# Shaping a nanobody against an ArsR family regulator

The target is an ArsR family transcriptional regulator from Pseudonocardiaceae.

Target sequence: MTASSLTHRDRAVLRAVADGRCEISGSSLLVDGLCCADQFAGLRLRSAGLISTRPGPAALTSAGYEILAAA

Starting nanobody sequence: QVKLEESGGGLVQAGRSLRLSCAASEHLSSLNFIGWFRQAPGKERESVAVIDIILDEISYADSVKGRFTISRDNAKKTLYLQMNSLKPEDTAVYYCAALTSSGGWQESWGQGTQVTVSS

Predicted starting complex, target first:
């Protein structure tokens, strides 16, 4: 996944992760304690290697930081 | 785009079991994720159980752990959800859904199958 392939919603989710506002709960990504309306957003970003995969607080990987910086 | 068709829903008494099936038009090994989601009346849709095909990892919602089991039969291109010890709060429309990255991310959703658990 490249910076040009991210949707505006994907970028907003990545910024929320960077801000410490996200949690991985099962297969869901919670933003401010609420389920993301895009049911697969967290899974896409985890599969692309942009965010952490373990349950609990979500964090950007180095690739996640790089993709946000490239905007 | 993969096509998905759910079956096996119905009306069942609390404490009993059901098994849902999801027939896929593609081999399950070609997907990134496949799983079960549900939406109860007046609530947002939530994930129930999902297989990460690439990592071969299974995730369950806390509310179903120990009661529900996701499994697959690759030869039959079929995903299953075994639902044991059903509770009235499990009442929902259950959806099969998949995610692939062929030519960009693509989501596929079934039409849903109703599960109703009476007390």

Every structure here is model-generated, and every effect on binding is predicted from those structures rather than measured.

## The CDR loops and the target helix

The first step is Phe33Trp in the binder's CDR1, numbering each chain sequentially. The starting design has no reliable docked position, so Phe33 has no contacts we can trust. Per the model, the substitution probably lowers affinity for the target. The variant cannot be placed reliably either, which leaves no structural explanation, and the starting design remains the incumbent.

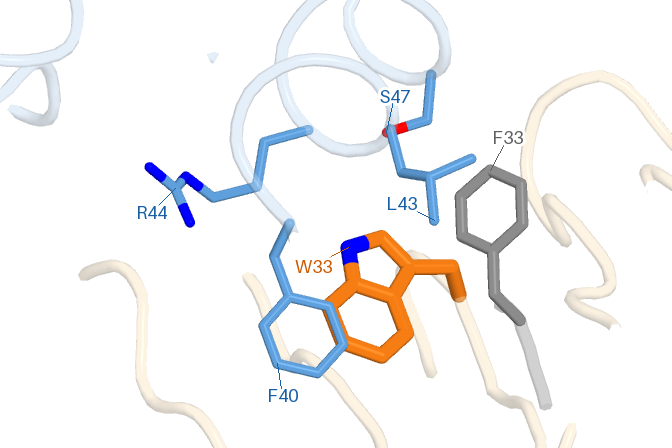
Phe33Trp near target Phe40, Leu43, Arg44 and Ser47, with the old side chain in gray, the new one in orange and target residues in blue. Dashes in these pictures mark polar contacts in a single prediction; the discussion ignores those that don't recur across predictions.

The next step combines Asp52Leu and Ser59Tyr in CDR2 with Ser101Trp in CDR3, again with no dependable contacts for the old residues. Against the target, this variant is predicted to perform better than the incumbent, and all three substitutions carry forward. The binder now has a defined pose. Leu52 rests against target Thr53, while Tyr59 lies over target Gly26, Ser27 and Thr53 and hydrogen-bonds to that threonine, including its backbone. Trp101 meets target Met1 and Ser5. Trading small polar side chains for larger, more hydrophobic ones plausibly supplies surface to bury, though no single substitution can take the credit.

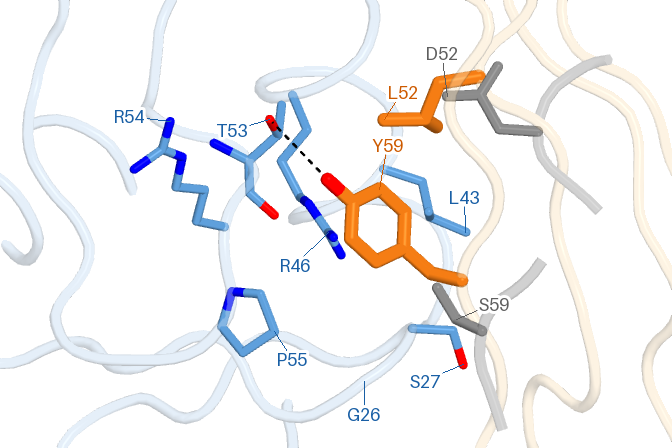
Ser59Tyr and Asp52Leu beside target Gly26, Ser27, Arg46 and Thr53 to Pro55.

Phe33His and Leu99Met come together. In the incumbent, Phe33 sits against Phe40 and Leu43 on a target helix, and CDR3's Leu99 against target Phe40 and Arg44. On this prediction, the pair would make binding much weaker. The pose becomes uncertain, and both are dropped. A polar imidazole may be a poor partner for that hydrophobic patch, but its effect cannot be separated from the methionine's.

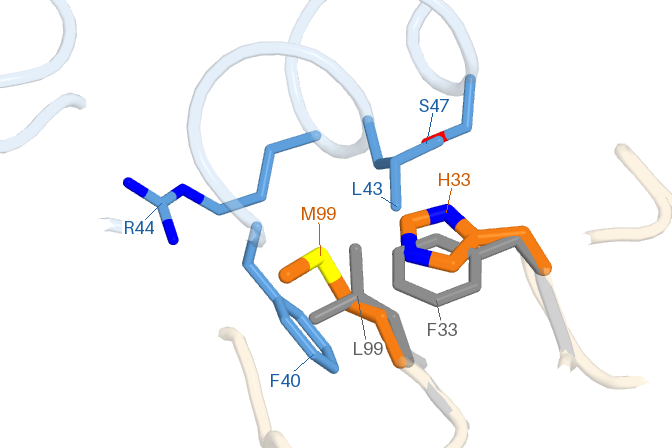
Phe33His and Leu99Met laid onto the earlier design's pose, with target Phe40, Leu43, Arg44 and Ser47.

Phe33Trp is then tried alone on this incumbent, enlarging the ring that touches target Phe40 and Leu43. In this model, it appears to leave the binder far worse at binding the target. No convincing complex emerges, and Phe33 stays. The indole may be too bulky for these surroundings, where the binder's Leu99 also leans on target Phe40.

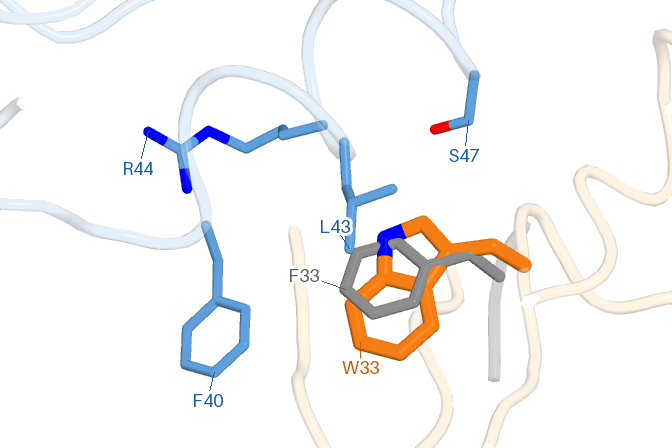
Phe33Trp facing target Phe40, Leu43, Arg44 and Ser47.

Leu55Met changes a CDR2 residue that contacts target Thr53. Per the model, it probably boosts affinity, and it is kept. Met55 lies against target Ser47 instead, and the binder's Tyr59 picks up target Arg54. The flexible, unbranched side chain may reach the helix more easily and let the loop settle.

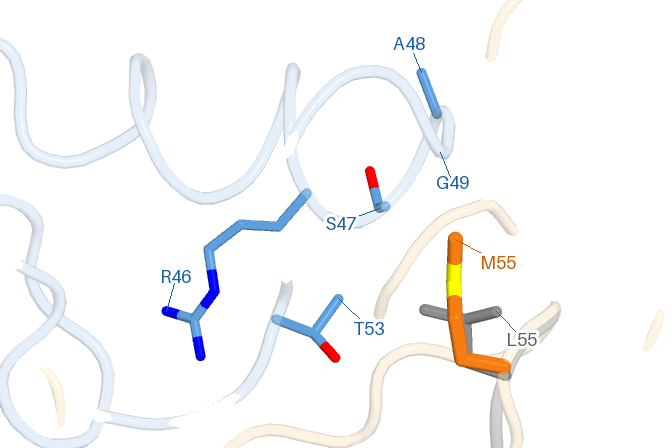
Leu55Met with target Arg46, Ser47, Ala48, Gly49 and Thr53.

Leu99Gly removes the CDR3 side chain that touches target Phe40 and Arg44. The variant is predicted to outperform the incumbent, and takes its place. Gly99 makes no persistent contact, but the interface shifts around it. The binder's Asn32 hydrogen-bonds to the backbone of target Ser47, and Trp101 gains target Leu6 and Arg44. Meanwhile, binder Val50 loses target Ser27, and Trp105 loses target Met1 and Ala48. My reading is that glycine relieves crowding or allows CDR3 a more suitable backbone shape.

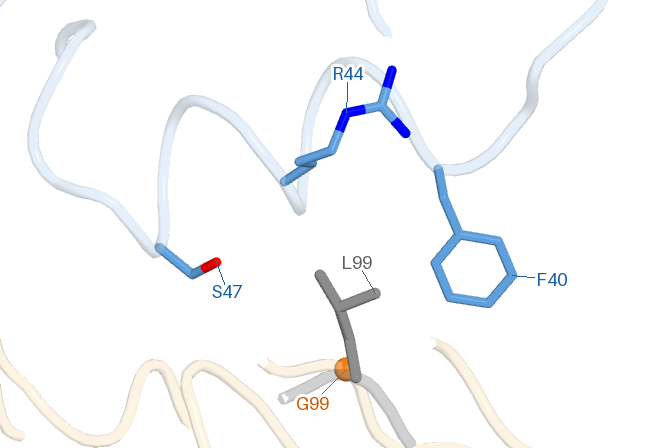
Leu99Gly opposite target Phe40, Arg44 and Ser47.

Leu52His replaces the CDR2 leucine resting on target Thr53. On this prediction, binding would be much weaker, so Leu52 stays. The variant has no trustworthy pose. Histidine probably pays a price for burying its polar nitrogens where leucine needs only a nonpolar contact.

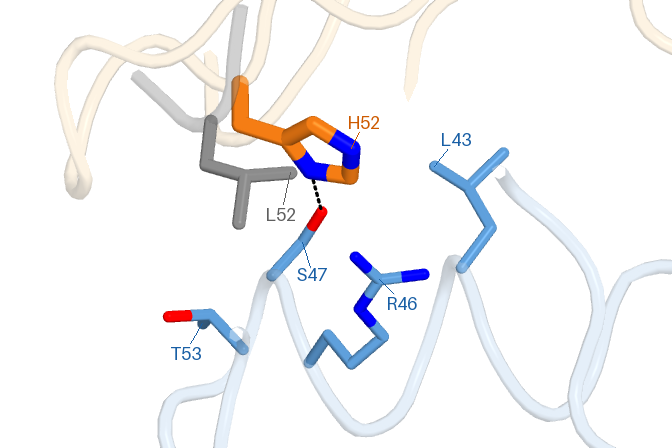
Leu52His among target Leu43, Arg46, Ser47 and Thr53.

Phe33Trp comes up again, with Phe33 now touching target Phe40, Leu43 and Ser47. In this model, it appears to leave the binder better at binding the target, and it joins the incumbent. Trp33 covers the same residues. Elsewhere, binder Val50 regains target Ser27, Leu52 reaches target Arg46 and Ala97 meets target Phe40, while Asn32 loses its hydrogen bond and Trp101 lets go of target Leu6 and Arg44.

Only Leu55Met and Leu99Gly distinguish this background from the one where tryptophan fared so badly. Since binder positions 33 and 99 shared target Phe40, I suspect that removing the leucine makes room for the indole, although Met55 may also contribute.

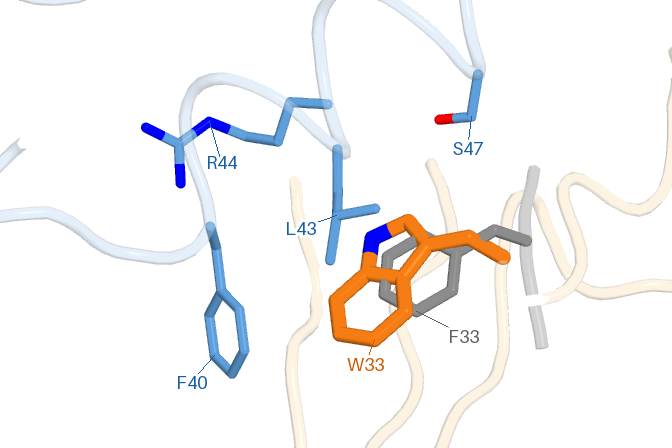
Phe33Trp against the helix bearing target Phe40, Leu43, Arg44 and Ser47.

## CDR2, CDR1 and the surface from target Ser47 to Pro55

Tyr59Thr replaces a ring that spans target Ser27, Thr53, Arg54 and Pro55 and hydrogen-bonds to Thr53. Per the model, it probably lowers affinity sharply, and it is discarded. The binder no longer docks in a well-defined way. Threonine keeps a hydroxyl, but presumably lacks the reach and flat surface to bridge the two target loops.

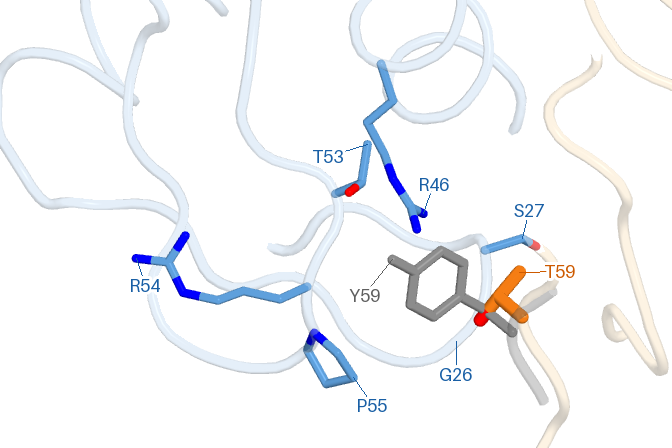
Tyr59Thr with target Gly26, Ser27, Arg46 and Thr53 to Pro55.

The following step makes Ile54Val, Glu57Asp and Tyr59Ala together in CDR2. Ile54 grazes target Ser47, Glu57 hydrogen-bonds to target Thr53, and Tyr59 spans the loops as before. Against the target, the variant is predicted to perform far worse than the incumbent, and none of it is kept. Val54 and Asp57 preserve their predecessors' contacts, but Ala59 touches only target Ser27. Binder Val50 also loses target Ser27, and framework Trp109 loses target Gln39. The missing ring is the likeliest cause, though this step does not isolate it.

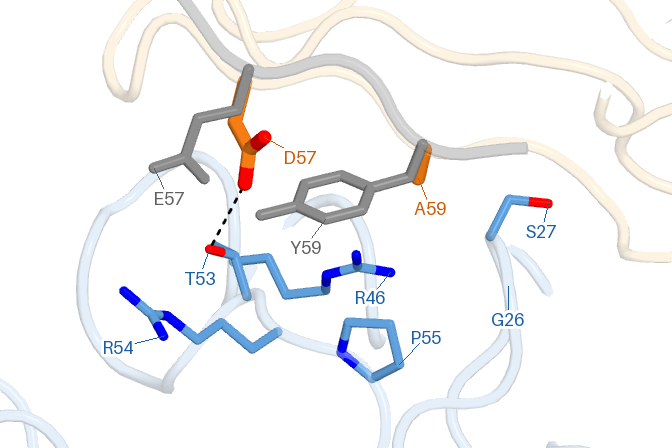
Tyr59Ala and Glu57Asp near target Gly26, Ser27 and Thr53 to Pro55.

In CDR1, Trp33Asn puts an amide in place of the indole on target Phe40, Leu43 and Ser47. On this prediction, it would make binding far weaker, and Trp33 stays. No reliable pose remains. A small polar side chain probably leaves the helix's hydrophobic face poorly covered, which also fits the earlier variant carrying histidine here.

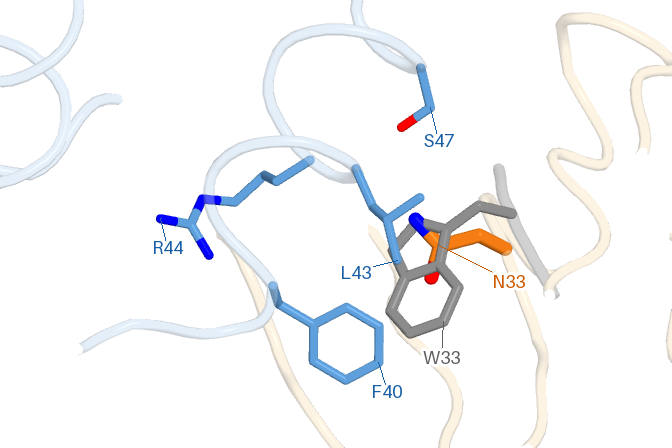
Trp33Asn beside target Phe40, Leu43, Arg44 and Ser47.

Next door, Asn32Asp alters a residue that only brushes target Ser47. In this model, it appears to leave the binder much worse at binding, and it is rejected. Asp32 makes the same glancing contact, binder Tyr59 gains a hydrogen bond to the backbone of target Thr53, and Leu52 loses target Arg46. These small shifts do not explain so large an effect. One possibility is the cost of partly burying an unpaired negative charge.

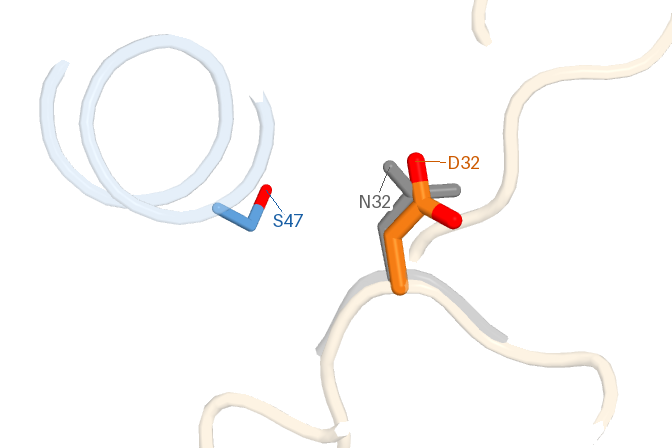
Asn32Asp next to target Ser47.

Tyr59Ile sets a branched aliphatic side chain where tyrosine contacts target Ser27 and Thr53 to Pro55. Per the model, affinity probably falls a long way, so Tyr59 remains. Ile59 touches target Gly26 and Ser27 but loses the other loop and the hydrogen bond. Binder Glu57 and Trp101 gain packing on target Thr53 and Leu6 respectively, while Val50, Leu52 and Ala97 lose their contacts with target Ser27, Arg46 and Phe40. Taken with threonine and alanine, this suggests that the position needs tyrosine's length and ring, perhaps with its hydroxyl, and that hydrophobicity alone is insufficient.

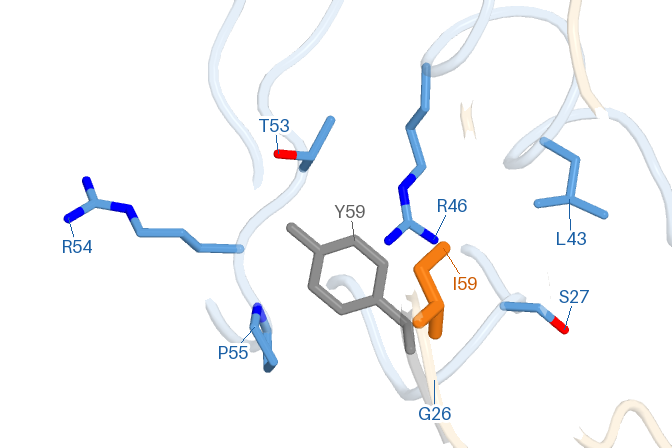
Tyr59Ile with target Gly26, Ser27, Leu43, Arg46 and Thr53 to Pro55.

## CDR3 and the rim of CDR2

Ile53Val in CDR2 and Thr100Arg in CDR3 change two residues with no lasting target contact. The variant is predicted to perform better than the incumbent, and both substitutions carry forward. Neither new side chain engages the target steadily, so the contacts offer no explanation. Loop shape or overall charge could be involved, and either substitution might be responsible.

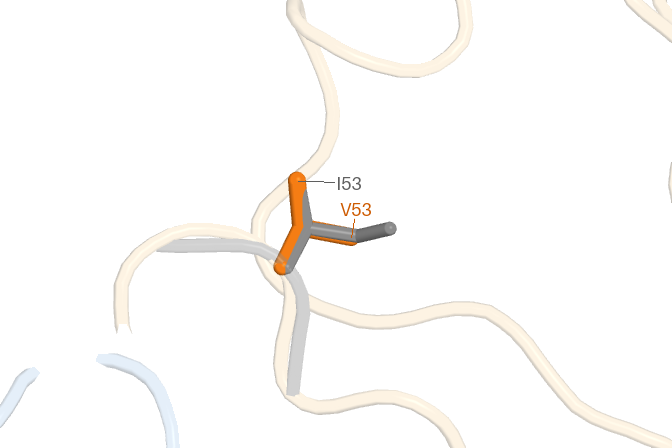
Ile53Val, with no target residue close enough to be drawn.

Glu57Tyr exchanges the carboxylate that hydrogen-bonds to target Thr53 for a phenol. On this prediction, binding would be much weaker, and Glu57 is retained. The model cannot place the variant with confidence. A bulky ring may crowd a threonine already contacted by binder Leu52 and Tyr59, whereas both glutamate and aspartate can supply the hydrogen bond.

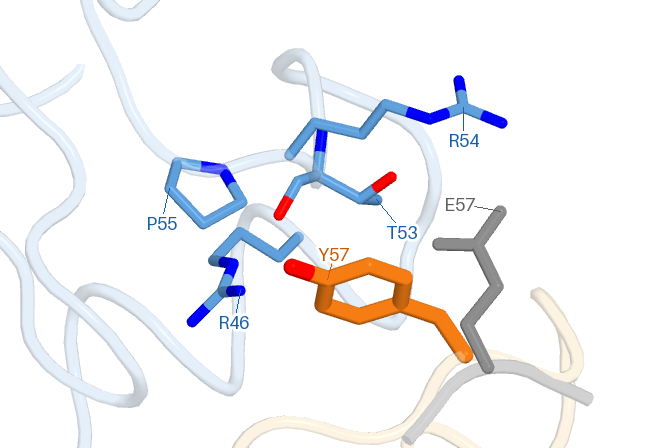
Glu57Tyr laid onto the earlier design's pose, with target Arg46, Thr53, Arg54 and Pro55.

Trp105Thr and Glu107Asn are paired in CDR3. Trp105 lies against target Met1 and Arg44, while Glu107 touches target Phe40 and forms a salt bridge with the same arginine. In this model, the pair appears to leave the binder far worse at binding, and both are dropped. The docking becomes ill-defined. Removing an aromatic partner and a countercharge from target Arg44 is a plausible cause, but their shares cannot be separated here.

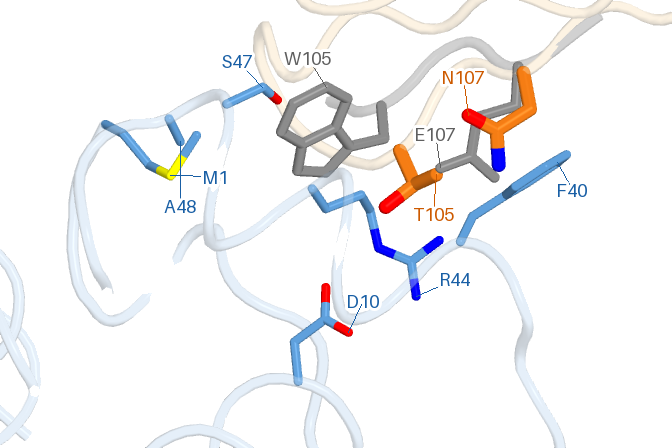
Trp105Thr and Glu107Asn laid onto the earlier design's pose, near target Met1, Asp10, Phe40 and Arg44.

Ile54Val now comes alone, trimming the CDR2 residue that skims target Ser47. Per the model, it probably does not alter affinity appreciably, and the incumbent keeps Ile54. Val54 has no consistent contact, so that light touch seems to matter little. This also suggests that the earlier CDR2 triple suffered mainly from its other substitutions.

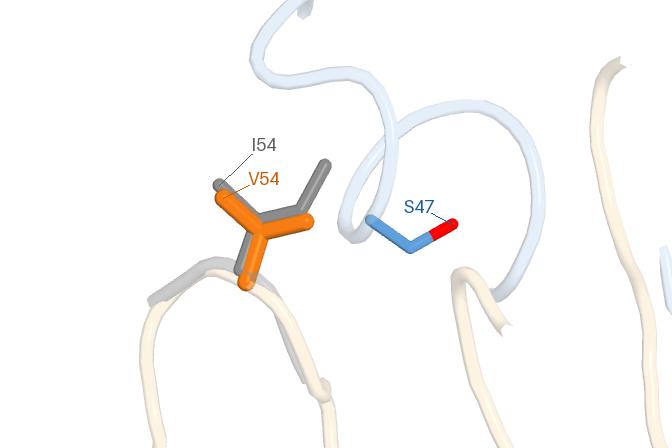
Ile54Val beside target Ser47.

Trp105Leu replaces the indole on target Met1 and Arg44 while leaving binder Glu107 intact. Against the target, the variant is predicted to perform far worse than the incumbent, so Trp105 stays. There is no dependable pose to inspect, but this step shows that the tryptophan matters to the prediction in its own right. Its broad aromatic face probably suits methionine and arginine in a way that neither leucine nor threonine can match.

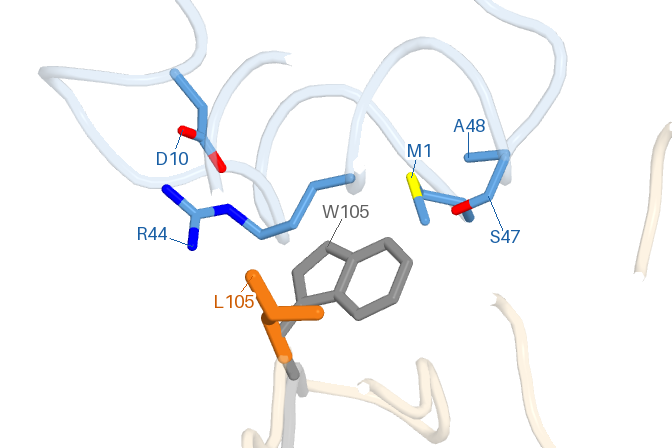
Trp105Leu laid onto the earlier design's pose, with target Met1, Asp10, Arg44, Ser47 and Ala48.

## The whole interface

The best design is the incumbent established by Ile53Val and Thr100Arg, which also carries Phe33Trp, Asp52Leu, Leu55Met, Ser59Tyr, Leu99Gly and Ser101Trp. It has a confidently modelled interface and is predicted to bind far better than the starting nanobody.

Final sequence: QVKLEESGGGLVQAGRSLRLSCAASEHLSSLNWIGWFRQAPGKERESVAVILVIMDEIYYADSVKGRFTISRDNAKKTLYLQMNSLKPEDTAVYYCAAGRWSGGWQESWGQGTQVTVSS

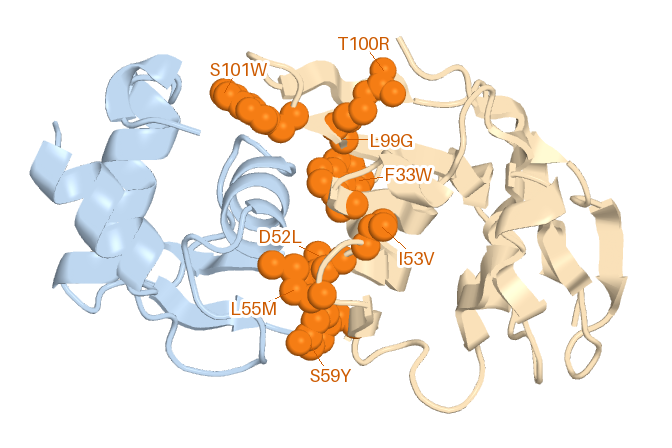
The final complex, with the target in pale blue, the binder in pale orange and side chains that differ from the start as orange spheres.

On the target helix, the predictions favor a large aromatic at binder position 33 over target Phe40, Leu43 and Ser47. Tryptophan is preferred only in the background with Gly99 and Met55, so a rejected substitution can be worth revisiting once its surroundings change. Binder Phe37, Ala97 and Trp109 complete the packing around target Phe40. The framework also offers hydrogen bonds, from binder Arg45 to target Gln39 and from binder Ser47 to target Ser27 and Ser28, though none of these supporting positions is tested by substitution.

Around target Thr53, the predictions favor nonpolar Leu52, a hydrogen-bonding Glu57 and a Tyr59 long enough to reach target Arg54 and Pro55, with flexible Met55 on target Ser47. In CDR3, they favor Trp105 and acidic Glu107 together at target Arg44, with Trp101 against the target's N-terminus.

They disfavor polar replacements at binder positions 33 and 52, smaller nonaromatic side chains at 59 and 105, a bulky ring at 57 and aspartate at 32.